Q: Which surface of the target, a bacterial acyl-ACP thioesterase, does this nanobody cover?

Target: MYEFNSRVRYSEIDHHGTLTLPALINYFQDCSTFQSEDVGLGTEVLKAEKRAWILSYWQVIAERYPALGERITIGTFPTEFKGLFGNRNFYIKDERGHMIAKAYSVWVFLDTETGRPVRPEEKDIKPYGMGEALDMPYEGRKISLPEETEVLEAFPVRRYHIDTNEHVNNCQYVQMALEFLPADRQFRQIRVEYKKSAVLGDVIYPKRSREEERTVIELCAENGRPYAVVEFK

Starting nanobody: QVQLVESGGGLVQAGGSLRLSCAASGSAFSRAILGWYRQAPGKQRELVAAIFSDGSTYYADSVKGRFTISRDNAKNTVYLQMNSLKPGDTAVYYCNLNIIERFALQEYWGQGTQVTVSS

Backbone model:
Amino acid sequence: MYEFNSRVRYSEIDHHGTLTLPALINYFQDCSTFQSEDVGLGTEVLKAEKRAWILSYWQVIAERYPALGERITIGTFPTEFKGLFGNRNFYIKDERGHMIAKAYSVWVFLDTETGRPVRPEEKDIKPYGMGEALDMPYEGRKISLPEETEVLEAFPVRRYHIDTNEHVNNCQYVQMALEFLPADRQFRQIRVEYKKSAVLGDVIYPKRSREEERTVIELCAENGRPYAVVEFK
Amino acid sequence: QVQLVESGGGLVQAGGSLRLSCAASGSAFSRAILGWYRQAPGKQRELVAAIFSDGSTYYADSVKGRFTISRDNAKNTVYLQMNSLKPGDTAVYYCNLNIIERFALQEYWGQGTQVTVSS
Repeated sequence: MYEFNSRVRYSEIDHHGTLTLPALINYFQDCSTFQSEDVGLGTEVLKAEKRAWILSYWQVIAERYPALGERITIGTFPTEFKGLFGNRNFYIKDERGHMIAKAYSVWVFLDTETGRPVRPEEKDIKPYGMGEALDMPYEGRKISLPEETEVLEAFPVRRYHIDTNEHVNNCQYVQMALEFLPADRQFRQIRVEYKKSAVLGDVIYPKRSREEERTVIELCAENGRPYAVVEFK
Repeated sequence: QVQLVESGGGLVQAGGSLRLSCAASGSAFSRAILGWYRQAPGKQRELVAAIFSDGSTYYADSVKGRFTISRDNAKNTVYLQMNSLKPGDTAVYYCNLNIIERFALQEYWGQGTQVTVSS
């Protein structure tokens, strides 16, 4: 288990005065990055070993979004490294210790030289420890699409979407998708399937599919293959 | 685009054996994780066994020691040898292929093959 304390920053809020969903996801990503650094399995170590963890899926439950200046604790721990994938939980606690957000994530280990998924060894797993899965929903990684789909206005990947790895940051797909949802709504659940990395110069062809209880945004390439699929509830 | 076609399912008595096969189309097979999942009526689909491109394997606790996954990259085929079958192994078995392209996981499924284990 790893935890760090933070305070919701001005740069992380929207017109509601509360943490944005992409910023919440960034807190989780930072938390796992910090744990990896602390256990000696950080980015530079893995890069030297020709290894990387690739995020495949998020499910995020937000009971509430913390306000500007609110003190929060962000935590993470792996729940399983058996099977095909690594599974990891995240949480945010308020000052009273109440979990105001929880997440489930699915990761695959990659050999960066061959581009092949590989099974992590005990040295890649054991330093992290293990925790019991949080009490939250665990829906499947495949996000089904409602039948009726609207084609939305295409837009290019811009430099501000790109992280230091020269592809779109995982949170930016959520930011892109949110542009097609009502601006005044805060969502209690999102699910994200990452299906193809987008890079500078790619064009996103978004599609929106709606049901009574959810909206799904597909962020697609020109050929219709999605970069990411984002479900909002 | 990858297509997966399972074969080898059927009816077998408890204690018996079956060998499932899954043939894959396309060029991705040798770079992929191949897996077998199963789904019994009223239950969620569960991972049974998987084999990585380097040959390393995973088995669910419920099948360890009884099931063996293997792959033949020359034939683009993954196998599940199922021994000492129990009625609780009755399910539809699905072939699964996972590959990394452009730093993202691509997942493909077969249509499934029925395995029924009678007492």

A: It covers a hydrophobic patch, including target Leu84, Leu110 and Pro117, bordered by lysines and arginines. Every structure and outcome here is predicted, with nothing measured. Numbering runs sequentially along each chain, without an antibody scheme. Replacements are always in the nanobody, and their contact partners are the target's.

Q: Would replacing Tyr58 to Met and Ala104 to Ser improve the starting design?

A: No, the predicted change is lateral, so the start stays. In CDR2, Met58 keeps Gly83 and Arg119 but loses Lys82. In CDR3, Ser104 adds hydrogen bonds to the backbone of Lys196 and Ser197. Gain and loss may cancel.

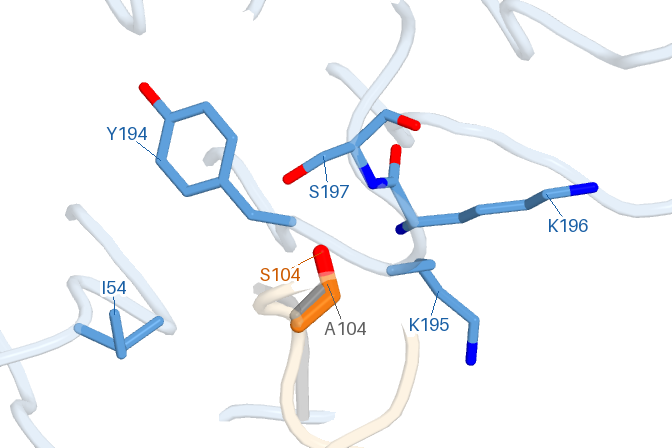
Ala104 to Ser near target Lys195, Lys196 and Ser197, with the old side chain gray, the new orange and the target blue. Only one of the repeated predictions is pictured each time, with dashes for its possible hydrogen bonds; the discussion ignores those that don't recur across predictions.

Q: Following Phe52 to Leu, how does binding compare?

A: It is predicted to be worse. Both side chains meet Leu84, Val118 and Arg119, so the contacts alone do not explain it. A broad ring may cover this surface better.

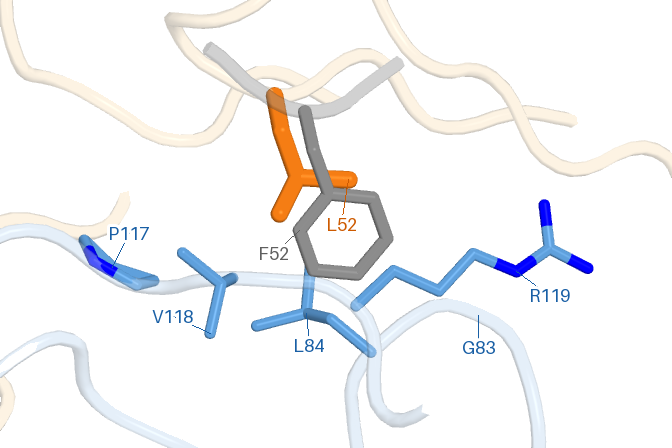
Phe52 to Leu beside target Leu84, Val118 and Arg119.

Q: How does a candidate with Ala50 to Phe and Leu105 to Gln stack up?

A: Roughly level in the predictions, and it is not kept. Ala50 only grazes Leu84, whereas Phe50 lies against Gly83, Leu84 and Phe85. Gln105 trades hydrophobic contact with Phe85 and Val108 for hydrogen bonds to target Leu55, Ser56 and Lys195.

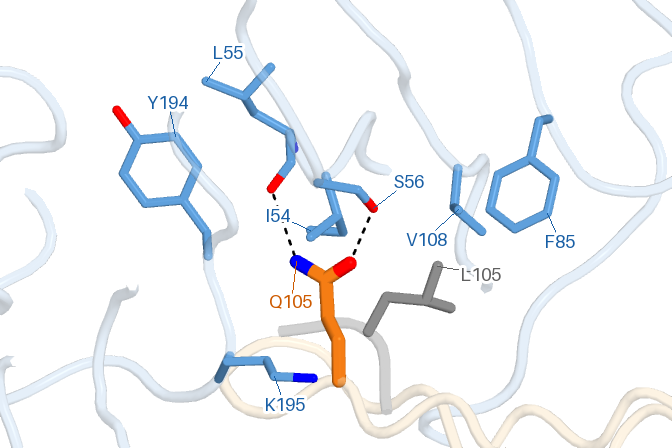
Leu105 to Gln among target Leu55, Ser56, Phe85 and Val108.

Q: Is binding impaired by Asn98 to Asp?

A: Yes, it is predicted to suffer. Asn98 in CDR3 brushes Leu84, Phe85 and Pro117, while Asp98 rests against Leu84. A charge is probably costly in such nonpolar surroundings.

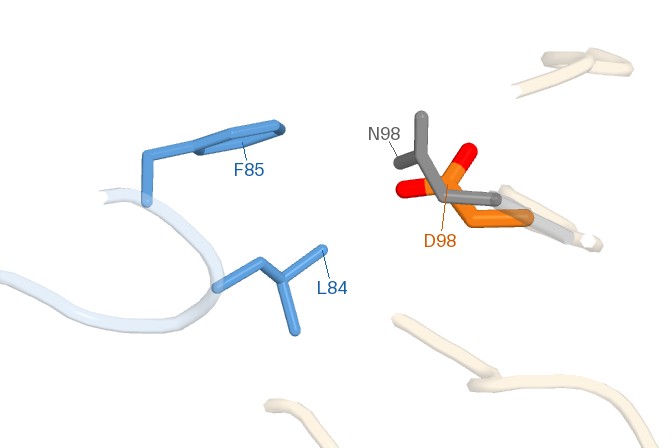
Asn98 to Asp near target Leu84 and Phe85.

Q: Would the nanobody's Ser56 to Glu mature affinity?

A: No, predicted affinity stays flat. The serine just reaches Arg119, and the glutamate finds no lasting partner despite that nearby positive charge. The start remains the best design so far.

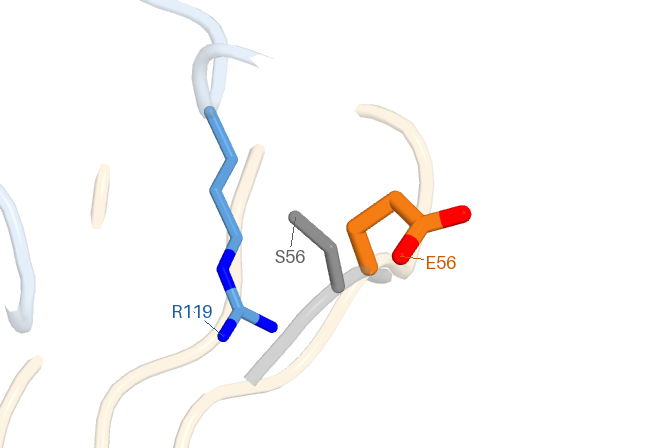
Nanobody Ser56 to Glu near target Arg119.

Q: Can Glu101 to Asp with Tyr108 to Glu be regarded as beneficial?

A: No, the pair is predicted to be very detrimental. Glu101 forms a salt bridge with Arg225, which Tyr108 skims. The candidate has no reliable docked structure, so neither replacement can be singled out.

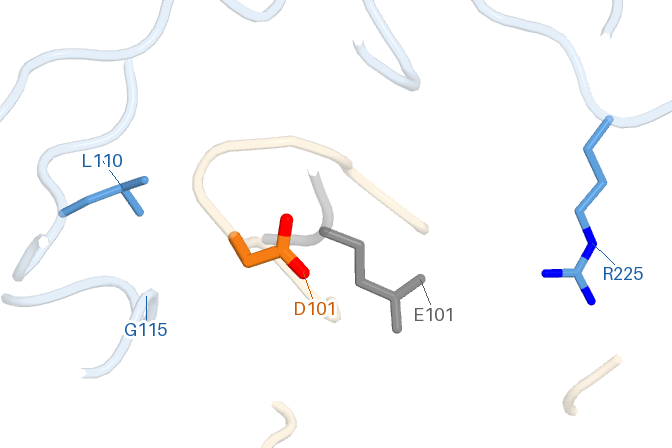
Glu101 to Asp with target Leu110, Gly115 and Arg225.

Q: Would adopting Ala50 to Leu and Glu101 to Ser be an improvement?

A: No, it is a predicted setback. Leu50 reaches Gly83, but Ser101 gives up the Arg225 salt bridge. The nanobody also shifts, losing contacts with Leu110, Val118 and Arg119 while making others. Either replacement could be responsible.

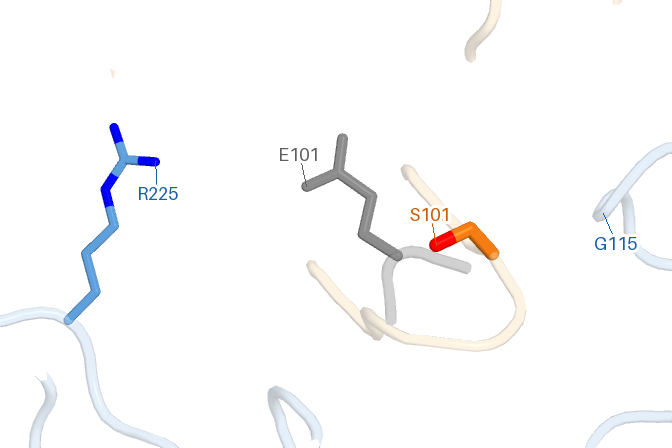
Glu101 to Ser with target Gly115 and Arg225.

Q: After Ala104 to Leu and Gln106 to Tyr, how does the nanobody bind?

A: Far worse, by prediction. Ala104 sits against Lys195 and Lys196, and Gln106 hydrogen-bonds to the Lys195 backbone. Larger side chains may crowd this stretch, but no trustworthy arrangement emerges to confirm that.

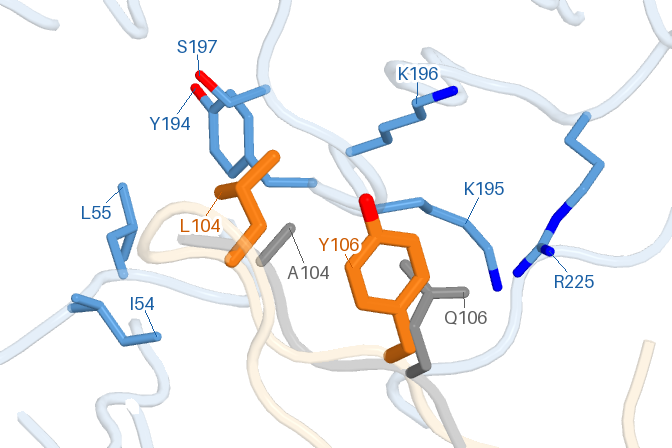
Ala104 to Leu and Gln106 to Tyr near target Lys195, Lys196 and Ser197.

Q: Where does Ala50 to Pro stand against the best design so far?

A: Behind it in predicted binding. The faint contact with Leu84 disappears. That seems too small a loss to explain the result, and proline may also disturb the nanobody's backbone.

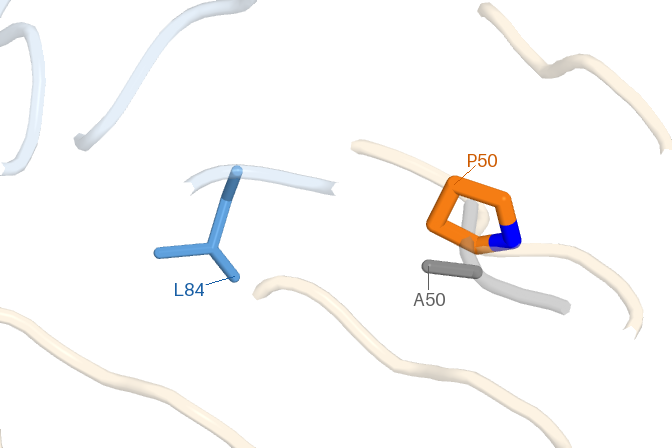
Ala50 to Pro near target Leu84.

Q: Does Ser53 to Arg impair binding?

A: Yes, severely, according to the prediction. Ser53 in CDR2 lightly touches Arg116, so a long, positive side chain could bring repulsion. That is an inference, since the candidate cannot be placed with confidence.

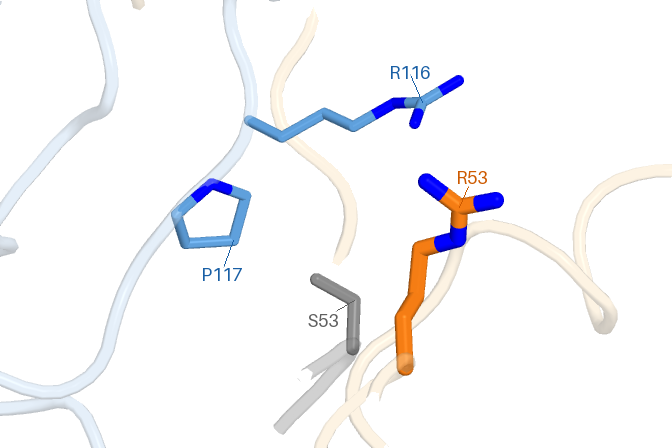
Ser53 to Arg beside target Arg116 and Pro117.

Q: Is Ile100 to Val an affinity-maturing replacement?

A: Yes, predicted affinity rises, and this becomes the best design so far. Both residues contact Leu110 and Pro117, leaving no obvious explanation. One carbon fewer may let CDR3 settle more comfortably on the hydrophobic patch.

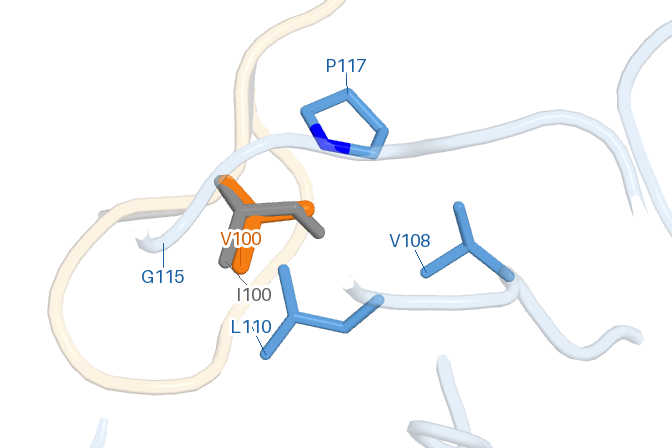
Ile100 to Val beside target Leu110 and Pro117.

Q: Do Thr57 to Ser and Phe103 to Thr benefit engagement?

A: No, they are expected to be detrimental. Ser57 preserves the hydrogen bond from its backbone to Arg119. Thr103 bonds to Ser197 but abandons Ile54, Leu110 and His167. Losing the ring is the likelier cause, though it is not isolated.

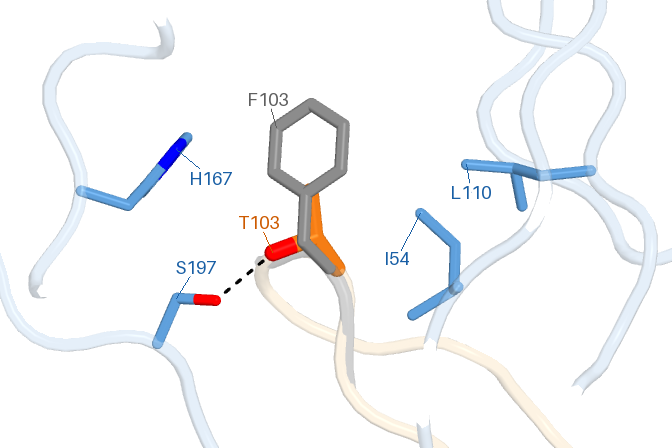
Phe103 to Thr among target Ile54, Leu110, His167 and Ser197.

Q: Would switching to Arg31 to Lys and Arg102 to Asn improve matters?

A: Yes, an improvement is predicted, and both join Val100 in the best design so far. In CDR1, Lys31 still meets Arg116. Asn102 forfeits a salt bridge with Asp202 but retains the backbone pairing with Ser197 and removes a positive charge beside Lys196. Less repulsion may help, although the credit cannot be divided.

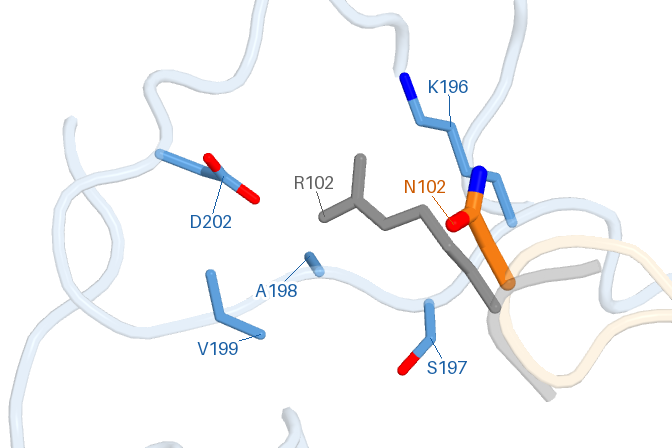
Arg102 to Asn near target Lys196, Ser197 and Asp202.

Q: Following Tyr58 to Asp and Ala104 to Val, how does binding compare?

A: It is computed to be much worse. Asp58 loses Lys82 but gains a salt bridge with Arg119 and a hydrogen bond to Gly83, and Val104 extends to Ser197. Meanwhile, Asn102 loses its backbone pairing with Ser197, and Phe52 leaves Leu84. The new contacts seem to come at the expense of more useful ones.

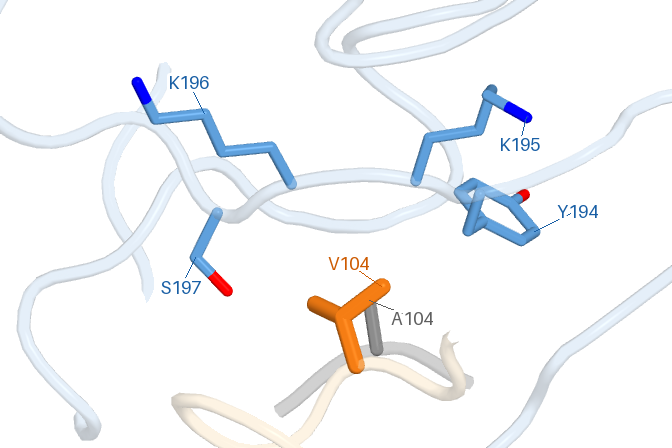
Ala104 to Val against target Lys195, Lys196 and Ser197.

Q: How does Ile33 to Val with Phe103 to Trp stack up?

A: Ahead in the predictions, so both enter the best design so far. Val33 keeps Leu84 and Pro117. Trp103 holds Leu110 and His167 and recovers Ile54, which Phe103 no longer reaches after the replacements at 31 and 102. The larger ring plausibly fills this site better, though Val33 may contribute.

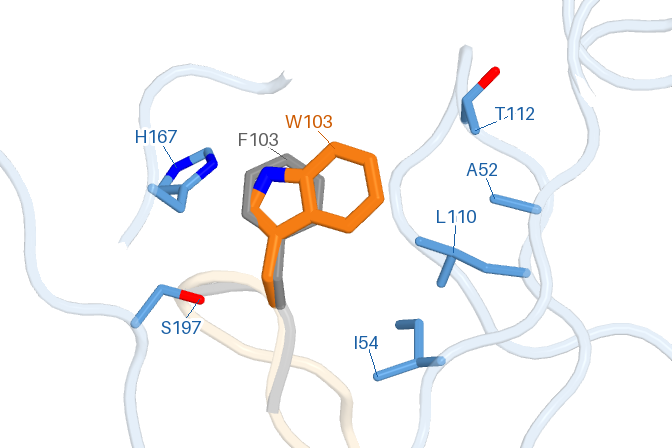
Phe103 to Trp among target Ile54, Leu110 and His167.

Q: Is binding impaired by Ser53 to Trp and Gln106 to Glu?

A: Yes, it is modelled as weaker. Trp53 leans more fully on Arg116 and hydrogen-bonds to the Pro117 backbone. Glu106 loses the bond to the Lys195 backbone, probably because a carboxylate cannot donate one. Either replacement may carry the cost.

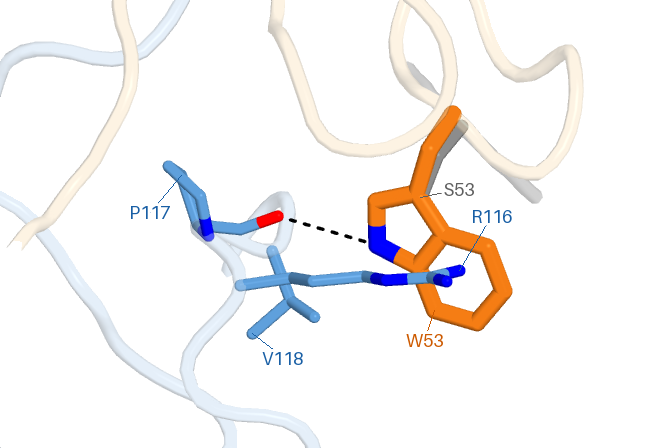
Ser53 to Trp beside target Arg116 and Pro117.

Q: Which design is best overall?

A: The one combining Lys31, Val33, Val100, Asn102 and Trp103. It is predicted to bind far better than the start, with a confidently modelled interface.

Final nanobody: QVQLVESGGGLVQAGGSLRLSCAASGSAFSKAVLGWYRQAPGKQRELVAAIFSDGSTYYADSVKGRFTISRDNAKNTVYLQMNSLKPGDTAVYYCNLNIVENWALQEYWGQGTQVTVSS

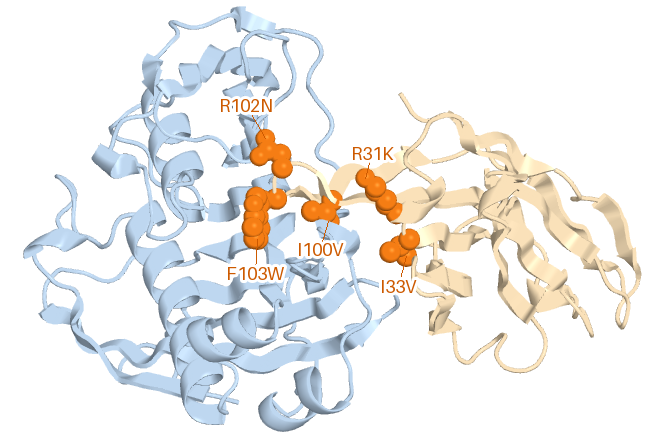
The final complex, with the target pale blue, the nanobody pale orange and side chains that differ from the start as orange spheres.

Q: What does this target want from a binder?

A: The predictions favor nonpolar coverage of the target's Leu84, Leu110 and Pro117, with valines at nanobody positions 33 and 100 and an aromatic ring at 52. They also favor a large aromatic at 103, against target Ile54 and His167. Along target Lys195 to Ser197, the preferred arrangement is a neutral residue at 102, a small one at 104 and a hydrogen-bond donor at 106, though that evidence comes from paired replacements.

The best design also keeps Thr57 and Tyr58 by target Arg119 and Lys82 respectively, Leu105 on target Phe85 and Val108, and Glu107 bridging to target Arg141. Candidates that replace Glu101 fare worse, though each carries a second change. The predictions argue against proline at 50, arginine at 53 and aspartate at 98, and against assuming that an extra salt bridge or hydrogen bond makes a better design.